# Side-chain edits in a nanobody directed at a PIN domain

The target is a PIN domain-containing protein, a member of a fold family best known for its ribonucleases.

Target sequence: MRFLLDPSAIINLCGDGKTEKLLDCWTLNLAIYELGNAVWKQVKIHKKITIEEANLVLDSLTEVFRRMKKPATEKPMKTLEIAVKENLTYYDASYISAAVENNLTLVTDDDKLYKAGKKYVKTVKSNEL

Starting nanobody sequence: DVQLVESGGGLVQPGGSLRLSCAASGFGNNQNFKGWFRQAPGKEREFIGAISLIVGKIYYAISERGRFTISRDNSKNTLYLQMNSLRPEDTAVYYCAALALGPSGGGRLFAKFYWGQGTLVTVSS

Predicted starting complex, target first:
Amino acid sequence: MRFLLDPSAIINLCGDGKTEKLLDCWTLNLAIYELGNAVWKQVKIHKKITIEEANLVLDSLTEVFRRMKKPATEKPMKTLEIAVKENLTYYDASYISAAVENNLTLVTDDDKLYKAGKKYVKTVKSNEL
Amino acid sequence: DVQLVESGGGLVQPGGSLRLSCAASGFGNNQNFKGWFRQAPGKEREFIGAISLIVGKIYYAISERGRFTISRDNSKNTLYLQMNSLRPEDTAVYYCAALALGPSGGGRLFAKFYWGQGTLVTVSS
């Protein structure tokens, strides 16, 4: 089965010690920016970790990201249509569009993306892998 | 009932060596980083180094100069800190810590620390 993961699924599978499963999975190039922003929030907004600790976390997540597969196909207009219709950011809709265009199963633990994704493509939570 | 239990602290002479151990229990697969911190009297807690269980890479604090080595025994879920060439300035309570990532929904990263009780290292003549 071919899986496309958003940042929430990447984080949770890493958190569950299932990094080996990720190496055979797909994600978007966009995910690295979203992961960086999530770590930044832990430092600056939530103040849960220091910058030194955050660098370690992001280095590990970046290493996993680099080893994952990235689809080449992008359909910007289809992505925009999904984003508008489903009240998603263009970034979130990109995961749905990419999964549809590349015949991948979308994996996300974001409830909003999960609910929208099921309308277009097979969509599962990370704990189903 | 997550637990981290440090051991191996004690009194050591300057120039000596000491190996600290940290046994972890009650964790599922959610120990994504395991590491060592220390806190000297009147000072803030200081990061020493950690291992990523996500990628198997060891990180040391920028200030670390090679006297301390982190290792682990996966079969016993134990983290070690080998401390060499000890100095009186290394006197501190040494803490084992684990950092768990997730669960994350909506792209949110949740980072949570777990701390051991600490073990005292005294470096004195």
């Amino acid at each position: 089965m071919r899986f496309l993961l958003d940042p929430s699924a990447i984080i949770n599978l890493c958190g569950d010690g299932k990094t080996e499963k990720l190496l055979d999975c797909w994600t978007l190039n966009l995910a690295i920016y979203e992961l960086g922003n999530a770590v930044w929030k832990q430092v600056k907004i939530h103040k849960k970790i220091t910058i030194e600790e955050a660098n370690l976390v992001l280095d590990s997540l970046t290493e996993v990201f680099r080893r994952m597969k990235k689809p080449a196909t992008e359909k910007p207009m289809k992505t925009l249509e999904i984003a508008v219709k489903e009240n998603l950011t263009y970034y979130d809709a990109s995961y749905i569009s990419a999964a549809v265009e590349n015949n991948l199963t979308l994996v996300t633990d974001d409830d909003k993306l999960y609910k929208a994704g099921k309308k277009y493509v097979k969509t599962v939570k990370s704990n189903e892998l | 009932d997550v637990q981290l239990v440090e051991s191996g602290g004690g009194l050591v002479q300057p120039g000596g060596s000491l190996r600290l151990s940290c046994a972890a229990s009650g964790f599922g697969n959610n120990q994504n980083f395991k590491g060592w911190f220390r806190q000297a009297p009147g000072k803030e807690r200081e990061f020493i180094g950690a291992i990523s269980l996500i990628v198997g890479k060891i990180y040391y604090a920028i200030s670390e100069r090679g006297r301390f080595t982190i290792s682990r025994d996966n079969s016993k879920n134990t983290l070690y800190l080998q401390m060499n060439s000890l100095r009186p300035e290394d006197t501190a309570v040494y803490y084992c810590a684990a950092l768990a990532l997730g669960p994350s929904g909506g792209g949110r990263l949740f980072a949570k620390f777990y701390w051991g009780q600490g073990t005292l290292v005294t470096v004195s003549s």

The site is mostly helical. It takes in the target's S8 to T19, A38 to Q42 and E52 to V64 stretches, with neighboring loops, and mixes exposed hydrophobic side chains with acidic ones. Numbering runs sequentially along each chain and follows no antibody scheme. All structures and outcomes here are computed predictions, not measurements.

## Round 1: I54Y + K57Y

In the binder's CDR2, I54 rests against target C14 and S60, while K57 forms a salt bridge with target D59. Benchmarked against the starting design, I54Y + K57Y ranks far lower for predicted binding and is dropped.

The variant cannot be placed reliably on the target. Crowding at position 54, loss of the charge pair, or both could be responsible.

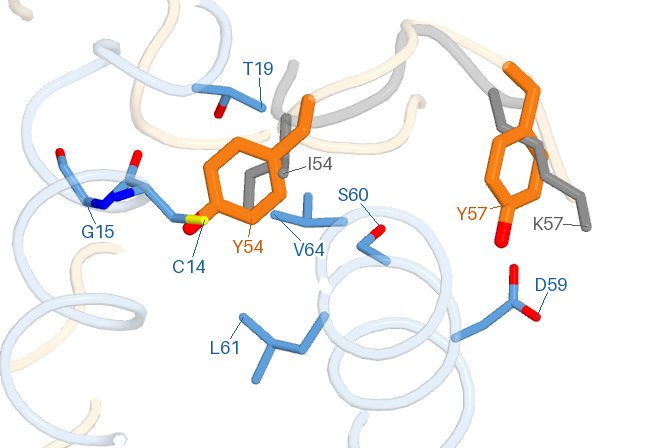
I54Y + K57Y is laid onto the earlier pose, with old side chains gray, new ones orange and target residues, including C14, D59 and S60, blue. In every panel, a dashed line is a polar contact in that particular model; only those that persist from model to model count as bonds in the text.

## Round 2: G107P + L109H

In CDR3, G107 grazes target S8, I11 and D110, while L109 nestles among target I11, A38, V39 and Q42. For G107P + L109H, modelled binding probably deteriorates, so the starting design stays.

H109 lies against target H46, leaving binder F110 to cover much of the vacated patch, and P107 makes no lasting contact. Histidine may be too polar for that patch, or proline may distort the loop.

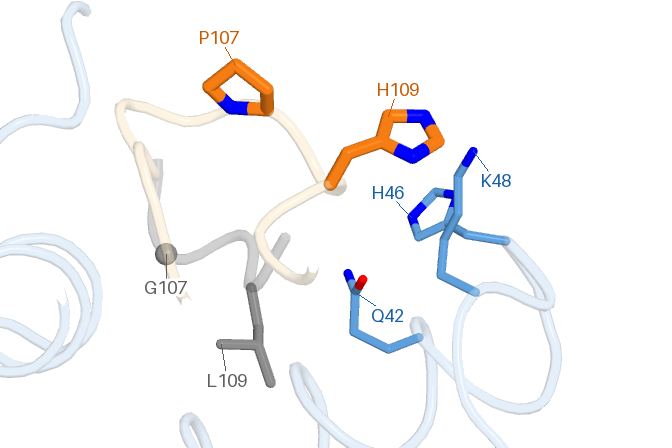
G107P + L109H appears near target Q42, H46 and K48, with the old binder laid onto the new pose.

## Round 3: N29L + L101I

N29 in CDR1 shares a backbone hydrogen bond with target G17, and L101 in CDR3 touches target V57. Seemingly, the predicted affinity of N29L + L101I is about that of the starting design, and the pair is not kept.

L29 loses the hydrogen bond, while I101 still meets target V57. The bond may be dispensable, and the exchange of leucine for its isomer is conservative.

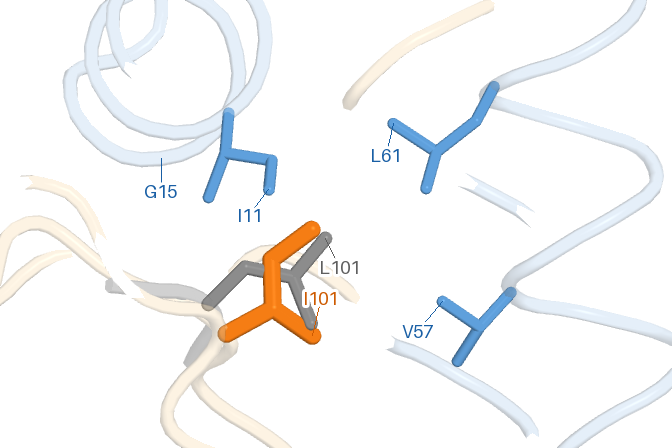
L101I is shown beside target I11, G15, V57 and L61.

## Round 4: V55I + L109M

V55 in CDR2 leans on target S60 and E63, and binder L109 occupies the patch around target I11, A38 and V39. Variant V55I + L109M has higher predicted affinity than the start and becomes the best design so far.

Both new residues keep their predecessors' partners, although CDR1 loses hydrogen bonds to target G15 and G17. The larger isoleucine or the longer, flexible methionine may fill the same space more snugly; their contributions cannot be separated.

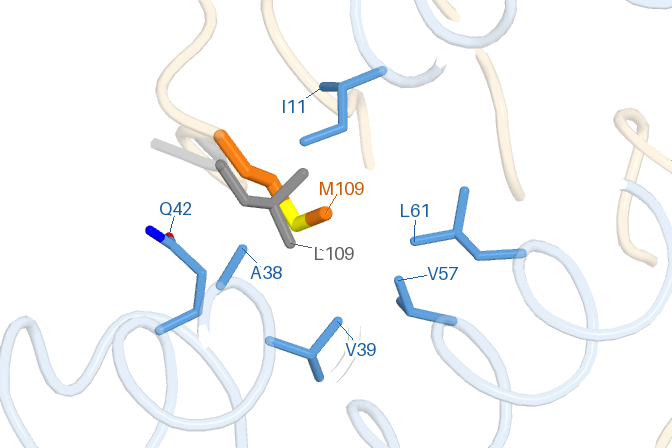
L109M is shown among target I11, A38, V39 and Q42.

## Round 5: P103A

P103 in CDR3 only brushes target N12. The prediction is that P103A may make the nanobody bind more tightly than the best design so far, and the edit is carried forward.

A103 settles against target S8 and forms a backbone hydrogen bond to target N12. Binder G105 gains a backbone bond to target D111, as does binder I62 to target E52. The gain belongs to this lone edit, plausibly because removing proline's ring frees a backbone NH and lets the loop adjust.

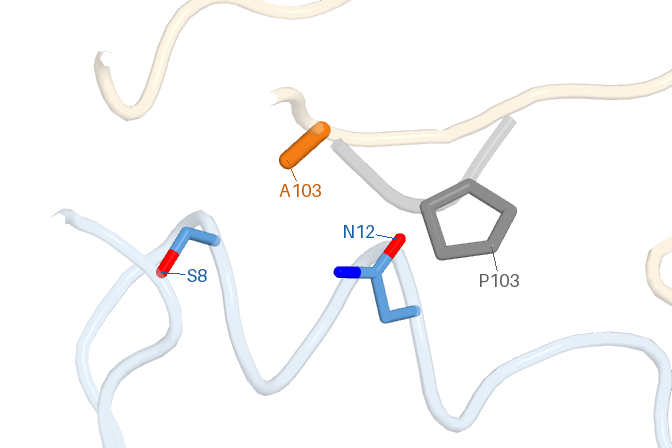
P103A appears beside target S8 and N12, with the old binder laid onto the new pose.

## Round 6: L101I + A111V

In CDR3, L101 touches target V57, while A111 contacts target Q42 and bonds to it through the backbone. Benchmarked against the best design so far, L101I + A111V ranks higher for predicted binding, and both edits are kept.

I101 now meets target I11. V111 gives up the backbone bond but lies against target Q42 and K48, and binder N32 regains its hold on target G15. Valine's extra nonpolar surface is a tempting explanation, since the earlier pair containing L101I is neutral, but no variant isolates it.

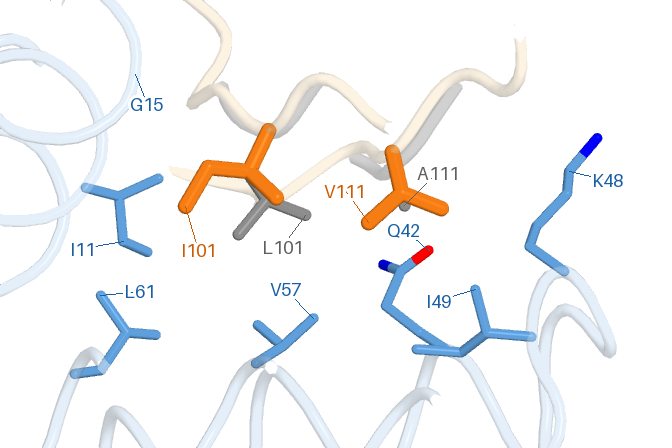
L101I + A111V is shown with target I11, Q42, K48 and V57.

## Round 7: N29D + A100R

Binder N29 now rests on target D16, whereas A100 in CDR3 has no regular partner. For N29D + A100R, predicted binding probably persists unchanged, and neither edit is adopted.

R100 forms a salt bridge with target D16, while D29 only skims that region. An exposed charge pair may scarcely repay the cost of shedding water, or the added aspartate may offset it.

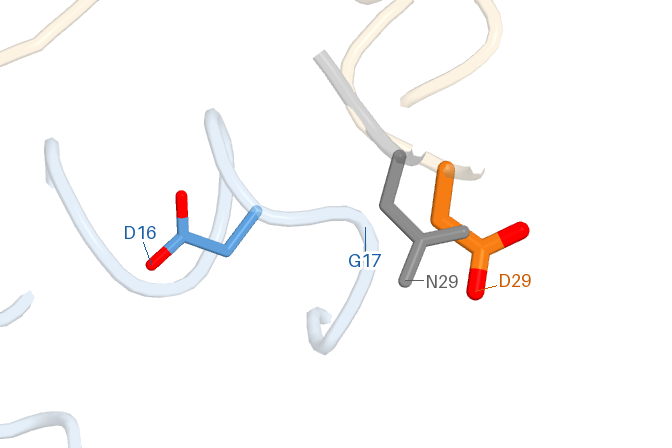
N29D is shown next to target D16 and G17.

## Round 8: Y59H + G105N

Y59 in CDR2 covers target L56 and D59 and hydrogen-bonds to the latter. G105 in CDR3 pairs with the backbone of target D111. The computed affinity of Y59H + G105N seemingly matches that of the best design so far, which is retained.

H59 keeps only target L56, suggesting that the tyrosine's hydrogen bond is not essential. N105 preserves the backbone pairing, which does not appear to require glycine.

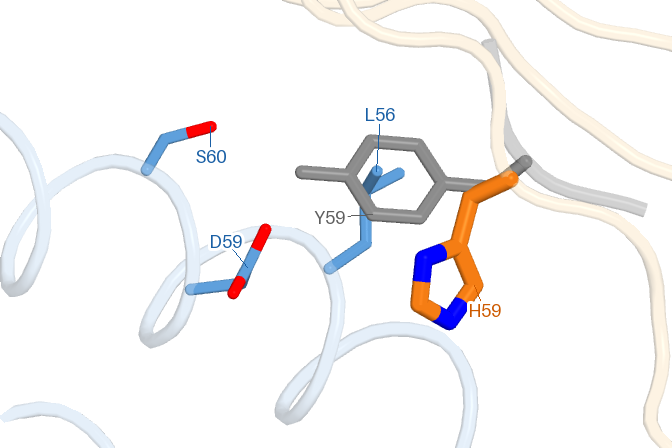
Y59H is shown against target L56, D59 and S60.

## Round 9: N29T + V111D

Binder N29 touches target D16, and binder V111 sits against target Q42 and K48. Variant N29T + V111D has far lower predicted affinity than the best design so far and is discarded.

Neither new residue holds a contact, and CDR3 also loses its links to target I49 and target D111. Other replacements at position 29 are tolerated, so suspicion falls on the aspartate. Even with a target lysine nearby, a carboxylate may be costly to bury where valine fits.

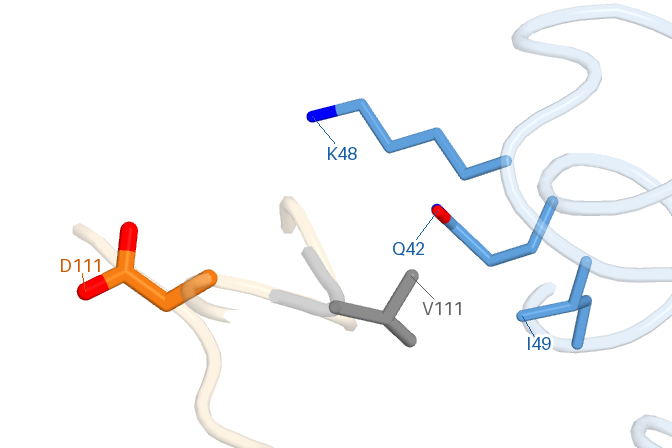
V111D is shown near target Q42, K48 and I49.

## Round 10: I54Q + F113M

Binder I54 contacts target C14 and S60, and F113 in CDR3 lies along target E53. Relative to the best design so far, I54Q + F113M may render the binder less potent, according to the prediction, and is rejected.

Q54 hydrogen-bonds to target T19 and the backbone of target C14, while M113 shifts to target I49. CDR1 loses contacts with target G15 and D16. The new polar bonds may not compensate for the hydrophobic fit of isoleucine or phenylalanine.

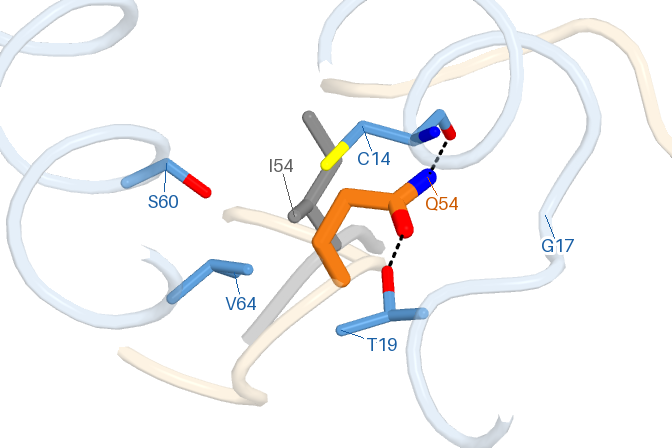
I54Q is shown among target C14, T19 and S60.

## Round 11: Y59N + I101F

Binder Y59 spans target L56 and D59, and binder I101 touches target I11. Benchmarked against the best design so far, Y59N + I101F ranks far lower for modelled binding and is set aside.

F101 reaches target I11, C14, G15, V57 and L61, but N59 keeps only target L56, and contacts with target I49, E52 and S60 are lost elsewhere. The bulky ring may wedge the surfaces apart, although shrinking residue 59 could also contribute.

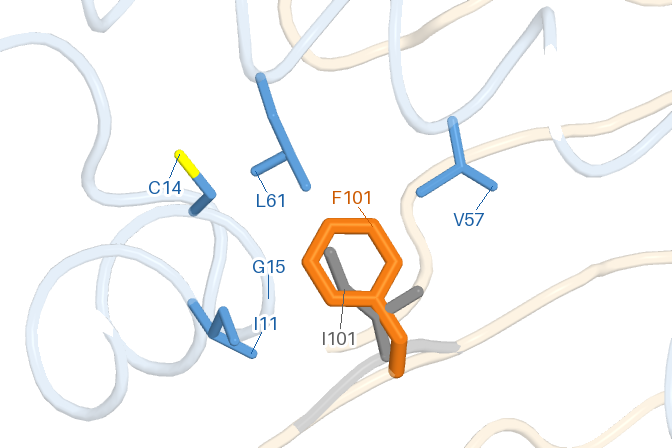
I101F is shown with target I11, C14, G15, V57 and L61.

## Round 12: G105S + F110Q

In CDR3, G105 bonds to the backbone of target D111, and F110 just grazes target Q42. For G105S + F110Q, computed binding probably stays level with the best design so far, which remains in place.

S105 maintains the bond and Q110 stays peripheral. Neither side chain seems to bear much of the interface.

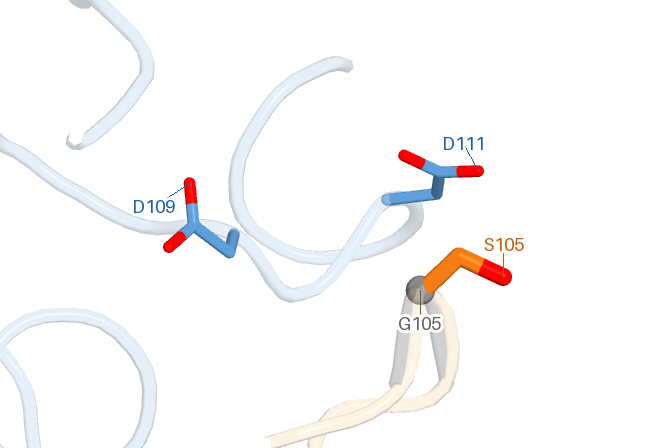
G105S is shown beside target D109 and D111.

## Round 13: N29S + N32S

In CDR1, N29 touches target D16, while N32 hydrogen-bonds to the backbone of target C14 and G15. Seemingly, N29S + N32S has the same predicted affinity as the best design so far, and it is not taken up.

S29 has no stable partner, and S32 hardly reaches the target. These polar contacts may be worth little more than the bonds to water that replace them.

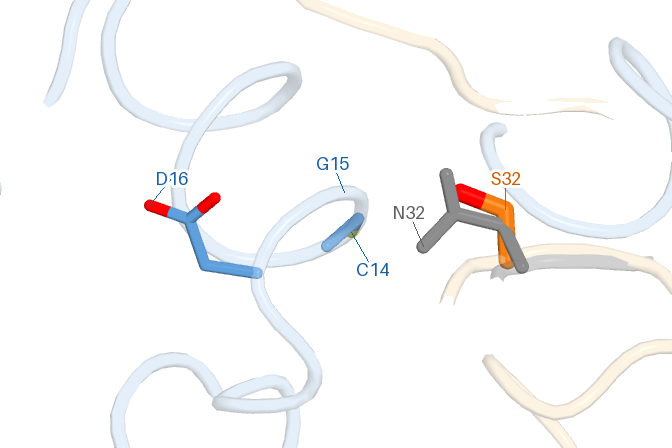
N32S is shown near target C14, G15 and D16.

## Round 14: N29D + F110L

Binder N29 leans on target D16, and binder F110 lies at the fringe of target Q42. Variant N29D + F110L is similar in expected affinity to the best design so far, which stands.

D29 makes a backbone hydrogen bond with target G17, and L110 remains marginal. Both positions again look permissive.

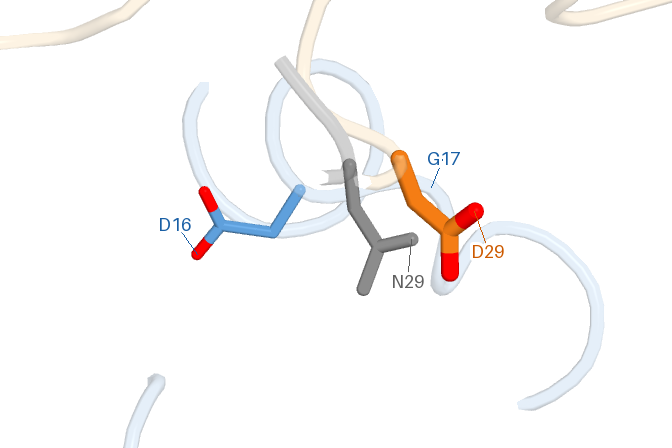
N29D is shown alongside target D16 and G17.

## Round 15: Y59N + F113L

Binder Y59 covers target L56 and D59, and binder F113 meets target E53. Y59N + F113L may leave the binder weaker in predicted binding than the best design so far, and is dropped.

N59 loses target D59, L113 only skims target K48 and E53, and the framework lets go of target E52. Broad rings may support this flank, though the loss cannot be assigned to either edit alone.

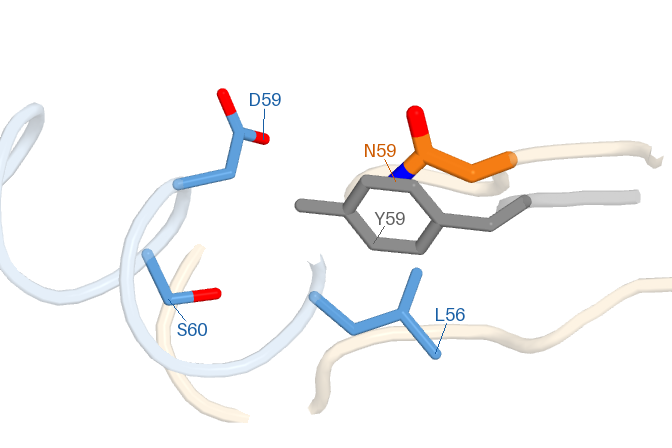
Y59N is shown against target L56, D59 and S60.

## Round 16: A50L + M109Y

A50 in CDR2 scarcely reaches target L56, while binder M109 fits among target I11, A38 and V39. Benchmarked against the best design so far, A50L + M109Y ranks lower for predicted binding and is not kept.

L50 now presses on target L56, and Y109 trades target V39 for P7 and S8. Binder I62 and L99 lose target E52 and I49, respectively. Either larger side chain may gain local contact at the expense of the overall fit.

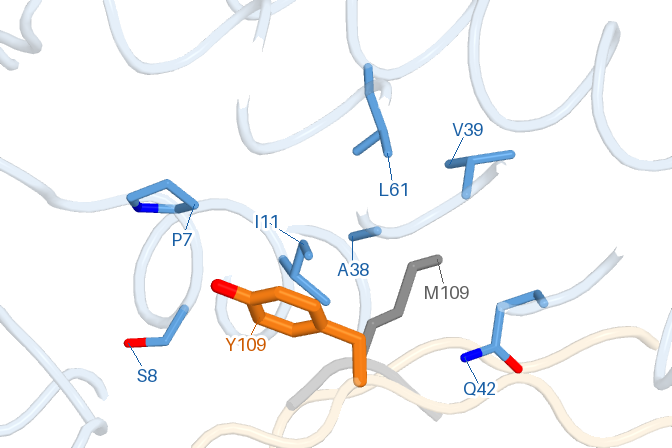
M109Y is shown among target P7, S8, I11, A38 and V39.

## What this target wants from a binder

The overall best design comes from round 6 and carries V55I + L101I + P103A + L109M + A111V. Its predicted binding is far better than the start's, and its interface is modelled with confidence.

Final sequence: DVQLVESGGGLVQPGGSLRLSCAASGFGNNQNFKGWFRQAPGKEREFIGAISLIIGKIYYAISERGRFTISRDNSKNTLYLQMNSLRPEDTAVYYCAALAIGASGGGRMFVKFYWGQGTLVTVSS

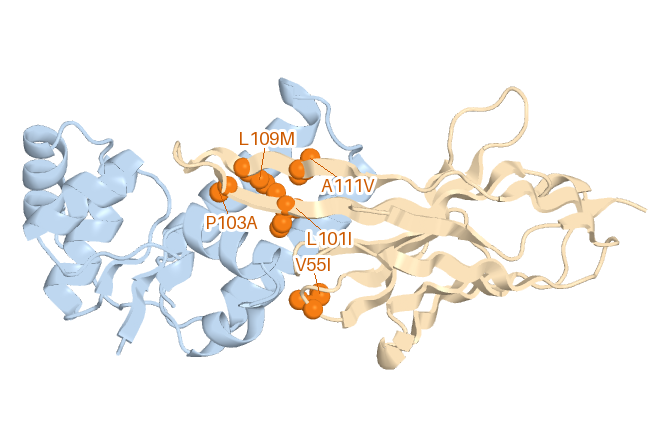
The final complex shows the target in pale blue and the binder in pale orange, with side chains that differ from the start as orange spheres.

In CDR3, the predictions favor nonpolar side chains of moderate size: methionine at 109 against target I11, A38 and V39, isoleucine at 101 against target I11, and valine at 111 against target Q42 and K48. They also favor alanine over proline at 103, the only edit tested alone, where the backbone bonds to target N12.

Along the target's E52 to V64 helix, the favored binder has isoleucines at 54 and 55, K57 opposite target D59, and aromatic rings at 33, 59 and 113. Histidine appears acceptable at 59, and binder positions 29, 32, 105 and 110 seem to allow some variation.

The predictions discourage aspartate at 111, aromatic residues at 54, 101 or 109, and removal of the rings at 59 and 113, although each warning rests on paired edits. Throughout, they favor a close overall fit above an extra contact or hydrogen bond.